How substitutions in an antibody Fv play out against a plasmid stabilization protein

Our target is a bacterial plasmid stabilization protein, possibly one domain of it, with this sequence: MDYKIEIKKSAQKELKNLPNKELKRVIEKISSLATNPRPTECKKLSGDEKYRVRIGNYRILYSIEDNILTIFIIKVGHRKNVYE

The binder is an antibody Fv, a VH paired with a VL, and it begins as: VH: QVQLTESGPGLVAPSQSLSITCTVSGFSLTNYSIHWVRQPPGKGLEWLVVIASRGYTAYNSALKSRLSISKDNSKSQVFLKMNSLQTDDTAMYYCARSFPLHYWGQGTTLTVSS VL: DIELTQSPATLSVTPGDSVSLSCRASQSVVILLHWYQQKSHESPRLLIKYAFVLASGIPSRFSGSGSGTDFTLSINSVETEDFGMYFCQQDEGHPDTFGGGTKLEIK

The predicted pose of the binder on its target:
Amino acid sequence: MDYKIEIKKSAQKELKNLPNKELKRVIEKISSLATNPRPTECKKLSGDEKYRVRIGNYRILYSIEDNILTIFIIKVGHRKNVYE
Amino acid sequence: QVQLTESGPGLVAPSQSLSITCTVSGFSLTNYSIHWVRQPPGKGLEWLVVIASRGYTAYNSALKSRLSISKDNSKSQVFLKMNSLQTDDTAMYYCARSFPLHYWGQGTTLTVSS
Amino acid sequence: DIELTQSPATLSVTPGDSVSLSCRASQSVVILLHWYQQKSHESPRLLIKYAFVLASGIPSRFSGSGSGTDFTLSINSVETEDFGMYFCQQDEGHPDTFGGGTKLEIK
């Protein structure tokens, strides 16, 4: 299955602030979610279809809408900050 | 093996309607979205429409009044209709599987000529 | 609609040259920009997805960069099979749109 990626404004701001090396790693992880939205390493959070995955020191918070095959990237942050 | 194949009438008179079929294999239409993209001779690519696995559709803004898309999941077919054809609708018509458009058909040529 | 402007329209190079192709969006598409190659009489081929990510089977001489409104496709040491058309495409919002293309041709 291939999901469309949409990026919420909050995550857009966070992506703009990443150094290029970290940005590339985060985008590669986001790209992998498009083909595997619920990888074994993901953590389902409270609330409807919200998930978290890790890449290095970063956490990606996302939601899945299976009815329209879309993933919404909600937050991208350093692991100490993503829980806010 | 993923394959998409377009089939259509080839030649159509102006003001008539187009019906083109995309037949897919190697995957289920219940799991993937299908797009239509056209390319006039010697020109660039123009996105037309998407139909998502669950039936959501979105259309090219300039062509929305003339386009419709539907599918038959059991036959593995997607249908593009376009009304009120004009000569500038002459193009190669492709179907492609998203996201992004990784698998493309070979295309079918439509010529609109009197 | 989000307009994508590609430049240059034509780029004439000798095999072995390194080149960069530009795509500019009328509003931010973040990283939801993809690059395609189209050779004569062929269907388009996905090269780069999400601005940076090399598609399966694409040689590493291709790379992508940029975010927001300004994007670049780079080819390090152009090979003879690389000549053809290159298109950018955004899917941040509907309708999806393509750039007008850049023709990469032999000098």
């Amino acid at each position: 299955m291939d999901y469309k990626i949409e990026i919420k404004k909050s995550a857009q701001k966070e992506l703009k602030n990443l150094p290029n090396k970290e940005l590339k790693r985060v985008i590669e992880k986001i790209s992998s979610l498009a083909t595997n939205p619920r990888p074994t390493e993901c953590k389902k959070l409270s609330g409807d279809e919200k998930y978290r995955v890790r890449i290095g020191n970063y956490r990606i918070l996302y939601s899945i809408e299976d009815n329209i095959l879309t993933i919404f990237i909600i937050k991208v942050g350093h692991r100490k900050n993503v829980y806010e | 093996q993923v394959q998409l194949t377009e089939s259509g009438p080839g030649l159509v008179a102006p003001s008539q309607s187009l019906s083109i079929t995309c037949t897919v294999s190697g995957f289920s239409l219940t799991n993937y979205s299908i797009h239509w993209v056209r390319q006039p001779p010697g020109k660039g690519l123009e996105w037309l429409v998407v139909i998502a696995s669950r039936g959501y559709t979105a259309y090219n803004s300039a062509l929305k009044s003339r386009l419709s898309i539907s599918k038959d999941n059991s036959k593995s077919q997607v249908f593009l209709k376009m009304n009120s054809l004009q000569t500038d609708d002459t193009a190669m018509y492709y179907c492609a599987r998203s996201f992004p458009l990784h698998y493309w058909g070979q295309g079918t040529t439509l010529t609109v000529s009197s | 609609d989000i307009e994508l402007t590609q430049s240059p329209a034509t780029l004439s190079v000798t095999p072995g040259d390194s080149v960069s192709l530009s795509c500019r969006a009328s509003q931010s598409v973040v990283i939801l920009l993809h690059w395609y190659q189209q050779k004569s009489h062929e269907s388009p081929r996905l090269l780069i997805k999400y601005a940076f990510v090399l598609a399966s089977g694409i040689p590493s001489r291709f790379s992508g960069s940029g975010s927001g409104t300004d994007f670049t496709l780079s080819i390090n040491s152009v090979e003879t099979e690389d000549f053809g058309m290159y298109f950018c495409q955004q899917d941040e919002g509907h309708p999806d749109t393509f750039g007008g293309g850049t023709k990469l041709e032999i000098k």

Residues are numbered straight along each chain as shown, not by an antibody scheme. Everything I describe today, structures and outcomes alike, is computed; none of it has been measured.

The site on the target has two parts. One is a greasy patch made by strand residues I5 and I7 and helix residues L15, L23, I27 and I30, with polar Q12, K24, E28 and S31 around it. The other is the start of the chain, M1 to K4, with the loop residues N67 and I68 nearby. In the starting model, VL covers the patch: V30, I31 and L32 in CDR-L1 and Y50, F52 and V53 in CDR-L2 lie over the strands and helices, while D91 and H94 in CDR-L3 hydrogen-bond to K4. VH takes the chain start: N31 and Y32 sit on M1, R97 forms a salt bridge with D2, F99 rests on Y3 and K4, and R54 reaches N67. This starting design is our first template, and a candidate replaces it only if it is predicted to do better.

The first candidate carries F52V, in CDR-L2 of VL. The sequence containing F52V is predicted to bind the target much more tightly, so it becomes the template. F52 lies on L23 and I27 of the target. The smaller V52 keeps I27, gives up L23 and meets the carbon chain of K24 instead. Elsewhere, the hydrogen bond from VL H94 to K4 disappears. A compact aliphatic side chain suits I27, but the contacts on their own don't explain so large a gain.

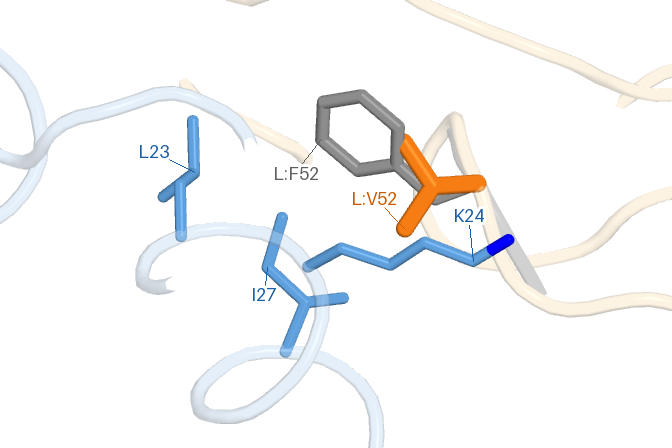
Close-up of F52V in VL, with the old side chain in gray, the new one in orange, and target residues L23, K24 and I27 in blue. Only one of the repeated predictions is pictured each time, with dashes for its possible hydrogen bonds; the text goes by what most predictions agree on, which may be fewer bonds.

The next candidate makes two substitutions in VL: I31F in CDR-L1 and E92F in CDR-L3. Relative to the template, the pair seems to favor complex formation strongly, by prediction, and both are carried forward. I31 touches I7 and I27 of the target. F31 holds both and extends to L15 and I30, so a larger nonpolar side chain covers more of the greasy patch. E92 has no lasting contact, whereas F92 lies against Q12. VL V53 loses its contact with I27. The added nonpolar contact probably helps, but the two changes arrive together and their shares can't be separated.

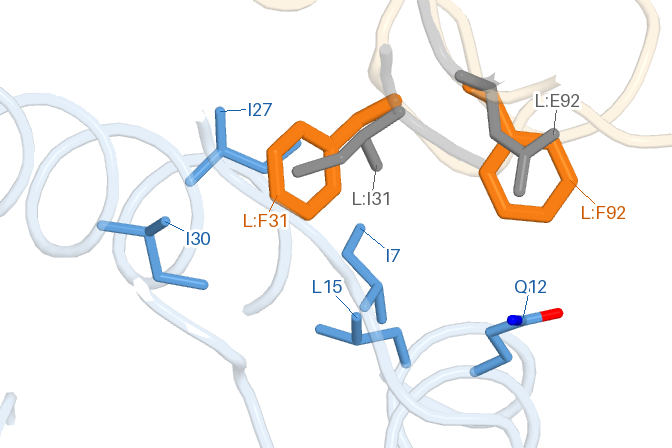
Close-up of I31F and E92F in VL, with target residues I7, Q12, L15, I27 and I30.

Now to VH, and F99W in CDR-H3. Against the target, the F99W variant is predicted to perform about on par with the template, which stays as it is. F99 rests on Y3 and K4, and W99 rests on the same two residues. One aromatic side chain replaces another, and the extra size seems to find nothing new to touch.

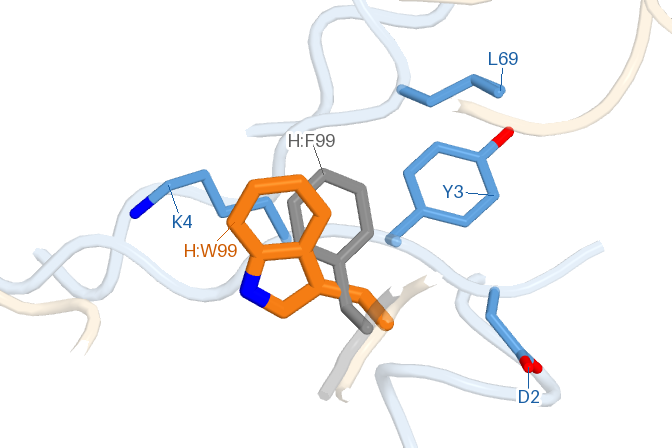
Close-up of F99W in VH, with target residues D2, Y3, K4 and L69.

Another candidate joins F99W in VH to A51M in CDR-L2 of VL. The predicted affinity conferred by this pair roughly equals that of the template, so neither is kept. W99 here stays on K4 but loses Y3. A51 makes no steady contact, and the longer M51 only grazes L23 and I27. A light nonpolar touch on one side and a lost contact on the other may roughly cancel.

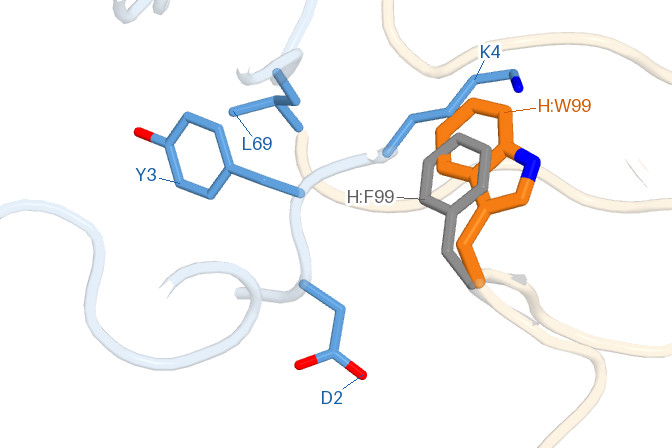
Close-up of F99W in VH, from the candidate that also carries A51M, with target residues D2, Y3, K4 and L69.

Next, Y56R in CDR-H2 is paired with F99W, both in VH. Probably, the pair leaves the binder binding the target about as tightly, as far as the model can tell, and the template stands. Y56 has no steady partner on the target, and R56 manages only a slight brush with I68. W99 sits on Y3 and K4 just as F99 does. A charged arginine has little to gain from a nonpolar isoleucine, which fits the flat result.

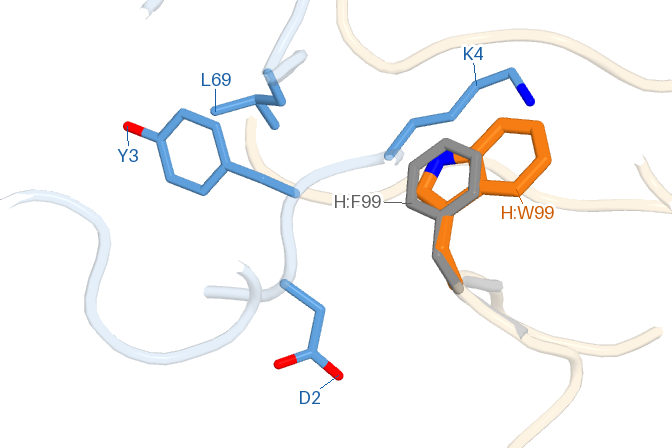
Close-up of F99W in VH, from the candidate that also carries Y56R, with target residues D2, Y3, K4 and L69.

Here is S98N, in CDR-H3 of VH. The sequence containing S98N is predicted to bind the target with nearly unchanged tightness, and the template is retained. S98 makes no steady contact, while the side chain of N98 hydrogen-bonds to the backbone of D2. At the same time, VH Y32 loses its hydrogen bond to the backbone of M1, and F99 lets go of Y3. The new polar contact seems to be paid for by the old ones.

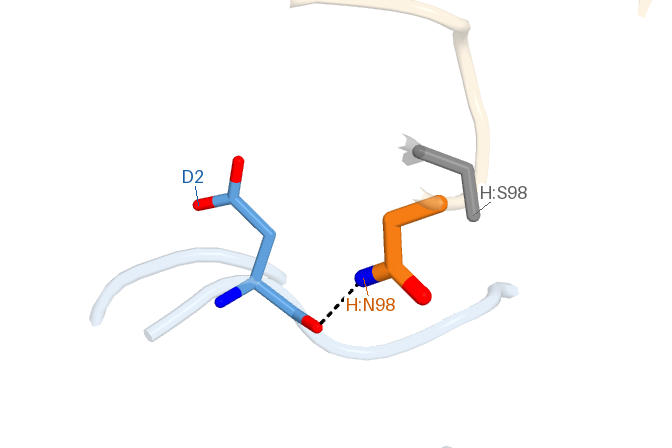
Close-up of S98N in VH, with target residue D2.

The following candidate puts S98N and F99W side by side in CDR-H3. Relative to the template, the pair seems to leave complex formation about unaffected in the prediction, and nothing is carried forward. N98 makes its hydrogen bond to the backbone of D2, but W99 keeps only K4. Y32 loses both its hydrogen bond to M1 and its packing against D2, though M1 itself stays in contact. One contact gained against several lost might suggest weaker binding, yet no clear drop is predicted.

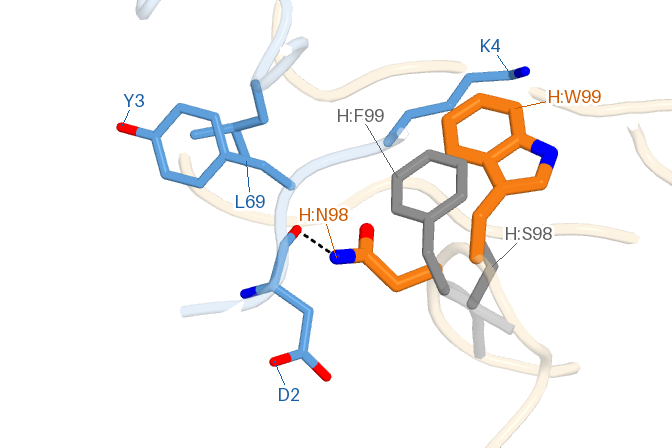
Close-up of S98N and F99W in VH, with target residues D2, Y3, K4 and L69.

We turn to Y56R with S98N, again both in VH. Against the target, this variant is predicted to perform roughly on par with the template, which remains in place. R56 touches nothing steadily, as was true of Y56. N98 gains the hydrogen bond to the backbone of D2, while Y32 loses its bond to M1 and F99 its contact with Y3. This looks like an exchange of contacts at the chain start, with arginine a bystander.

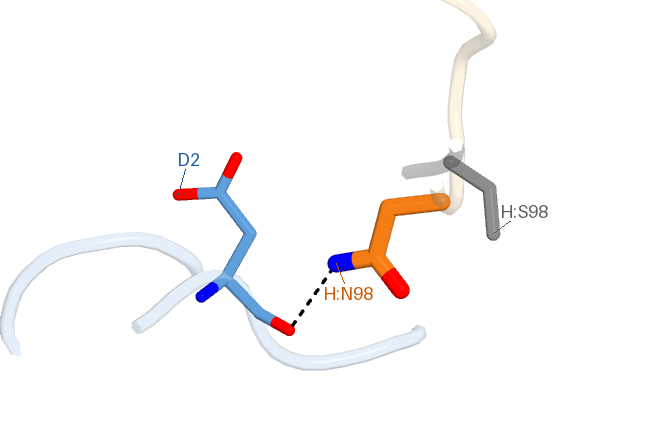
Close-up of S98N in VH, from the candidate that also carries Y56R, with target residue D2.

Y56R is also tried alone. The predicted affinity it confers about equals that of the template, so Y56 stays. Neither the tyrosine nor the arginine has a steady contact with the target. With no acidic partner in reach, the added positive charge probably has little to act on.

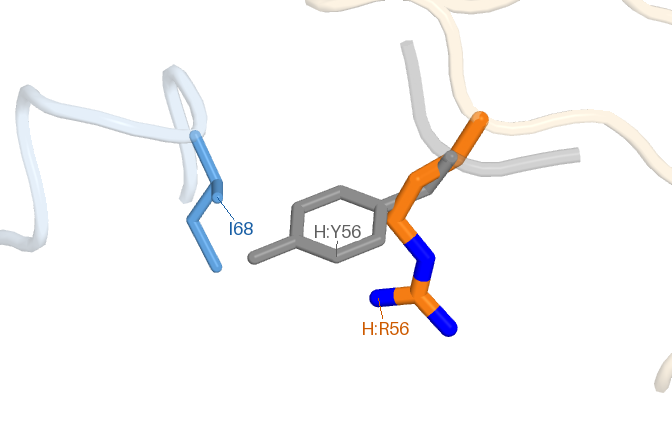
Close-up of Y56R in VH, with target residue I68.

At the same CDR-H2 position, consider Y56F. Probably, it leaves the binder binding the target about as tightly, again by prediction, and the template is unchanged. F56, like Y56, makes no steady contact. Removing a hydroxyl that touches nothing on the target would be expected to matter little.

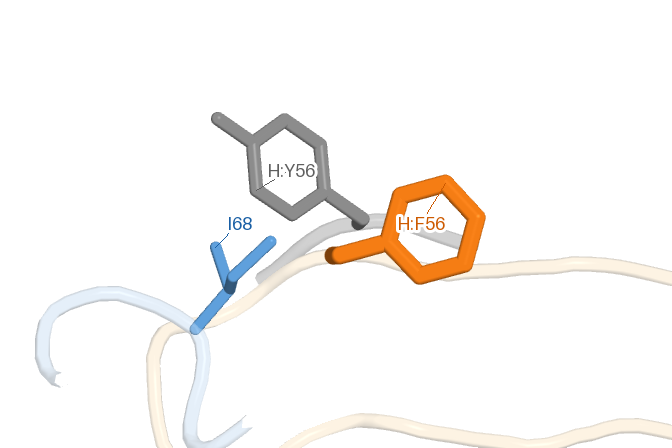
Close-up of Y56F in VH, with target residue I68.

K49L sits in the VL framework, just ahead of CDR-L2. The sequence containing K49L is predicted to bind the target with much the same tightness, and K49 is kept. K49 only skims S31 of the target, and L49 does likewise. Trading a charge for a nonpolar side chain seems to count for little where contact is this slight.

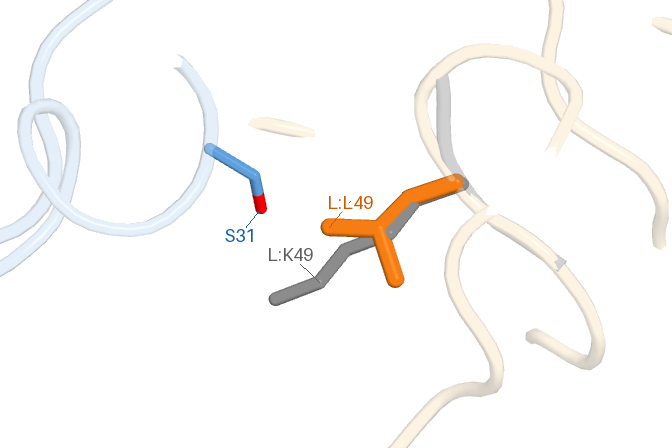
Close-up of K49L in VL, with target residue S31.

Back in CDR-H1 of VH, we have Y32F. Relative to the template, Y32F seems to leave complex formation largely unaffected, on the model's estimate, and Y32 stays. Y32 lies on M1 and D2 and hydrogen-bonds to the backbone of M1. F32 has no hydroxyl, so the hydrogen bond goes, but the packing on both residues remains. That hydrogen bond probably adds little here.

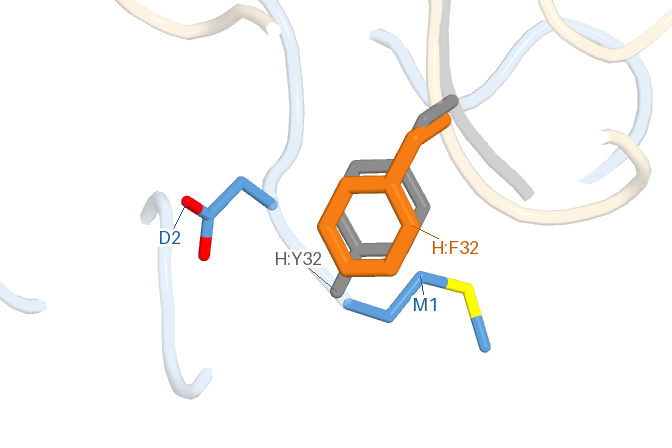
Close-up of Y32F in VH, with target residues M1 and D2.

In CDR-L2 of VL, the substitution is Y50Q. Against the target, the Y50Q variant is predicted to perform about on par with the template, which is not replaced. Y50 packs on I5 and S31. Q50 stays on I5 and hydrogen-bonds to S31. A polar side chain meeting a serine may make up for the lost aromatic surface.

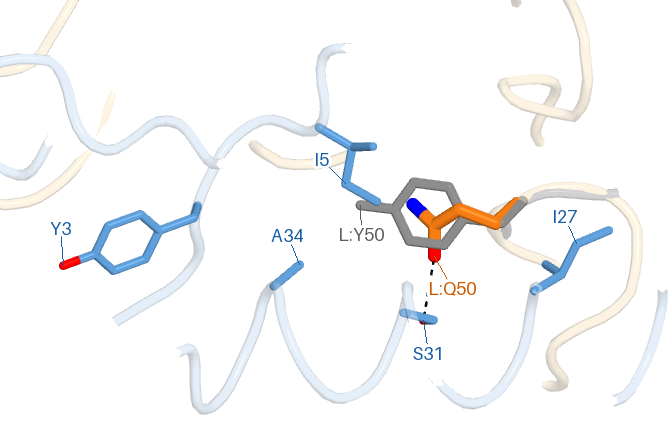
Close-up of Y50Q in VL, with target residues Y3, I5, I27, S31 and A34.

This candidate spans both chains: Y32G in CDR-H1 of VH and F31W in CDR-L1 of VL. The predicted affinity conferred by the pair plainly trails that of the template, so both are dropped. G32 has no side chain to offer, and Y32's contacts with M1 and D2 vanish. W31 still covers I7, L15, I27 and I30, as F31 does. The lost contacts at M1 and D2 are the visible difference, but with two substitutions at once the blame can't be assigned.

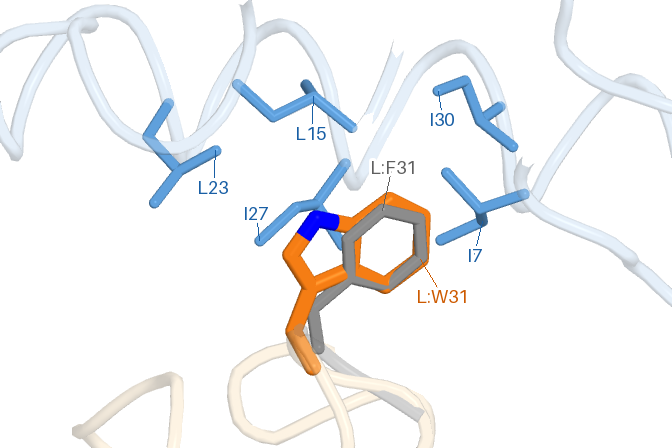
Close-up of F31W in VL, from the candidate that also carries Y32G, with target residues I7, L15, L23, I27 and I30.

Y32T tests the CDR-H1 position by itself. Probably, it leaves the binder binding the target about as tightly, in the model's view, and the template holds. T32 is too short to keep Y32's contacts with M1 and D2, and it only skirts L69. So losing those contacts doesn't by itself bring a clear predicted drop, which leaves the weaker result with Y32G and F31W harder to explain.

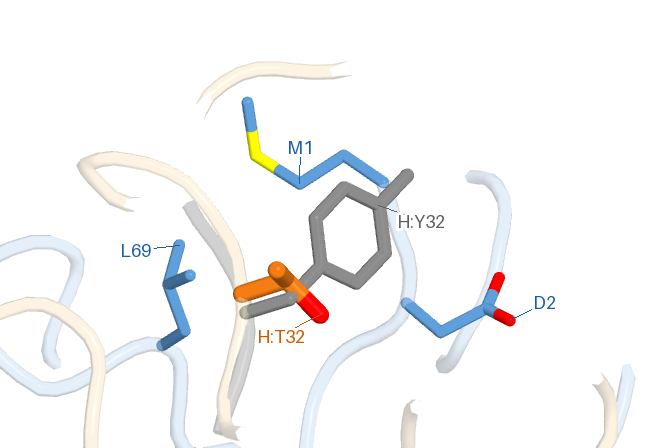
Close-up of Y32T in VH, with target residues M1, D2 and L69.

Finally, A58S in CDR-H2 comes with F99W, both in VH. The sequence containing the two is predicted to bind the target with about the same tightness, and neither is adopted. A58 and S58 both lack a steady contact, and W99 occupies the same place on Y3 and K4 as F99. A small hydroxyl that meets nothing on the target gives little reason to expect a change.

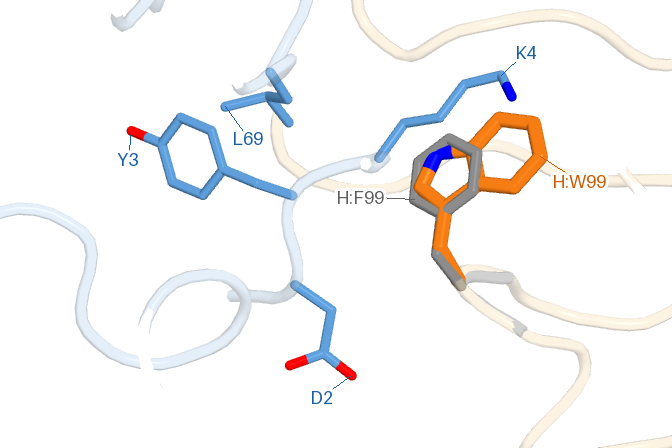
Close-up of F99W in VH, from the candidate that also carries A58S, with target residues D2, Y3, K4 and L69.

The best design overall is therefore the template from the second candidate. It carries F52V, I31F and E92F in VL, leaves VH as it began, and is predicted to bind far more tightly than the starting design. Its sequence is: VH: QVQLTESGPGLVAPSQSLSITCTVSGFSLTNYSIHWVRQPPGKGLEWLVVIASRGYTAYNSALKSRLSISKDNSKSQVFLKMNSLQTDDTAMYYCARSFPLHYWGQGTTLTVSS VL: DIELTQSPATLSVTPGDSVSLSCRASQSVVFLLHWYQQKSHESPRLLIKYAVVLASGIPSRFSGSGSGTDFTLSINSVETEDFGMYFCQQDFGHPDTFGGGTKLEIK

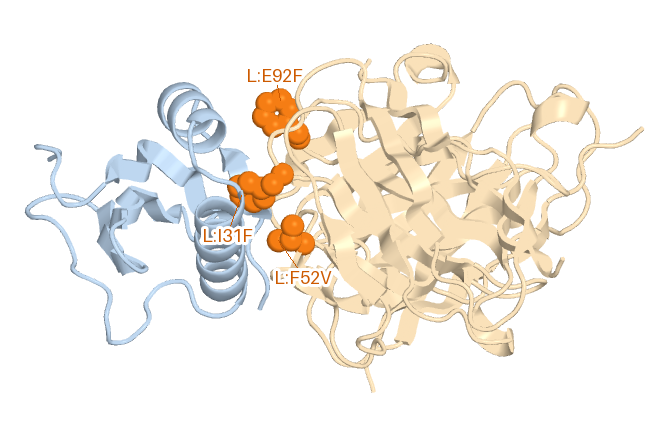
The whole final complex, with the target in pale blue, the binder in pale orange, and the side chains that differ from the start as orange spheres.

So what does this target want from a binder? The predictions favor a VL that covers the greasy patch. At position 31, a large aromatic side chain reaches I7, L15, I27 and I30; phenylalanine came in with a large gain, though alongside F92, and tryptophan makes the same contacts but was tried only with Y32G. At position 52, compact valine is favored over phenylalanine, the one gain tied to a single substitution. At 92, a nonpolar ring on Q12 arrived with the better design in place of an acid, its own share unknown. Position 50 accepts tyrosine or glutamine over I5 and S31.

On VH, position 99 wants an aromatic side chain on Y3 and K4, and either phenylalanine or tryptophan serves; nothing else was tried. Position 32 tolerates phenylalanine and threonine, but glycine appears only in the weaker pair and is best avoided until tested alone. Avoid spending effort on position 56, where no side chain tried found a steady partner, and be wary of buying a hydrogen bond to D2 through N98 when it costs neighboring contacts. All of this is what the model favors, and whether any of these designs really binds is still unknown.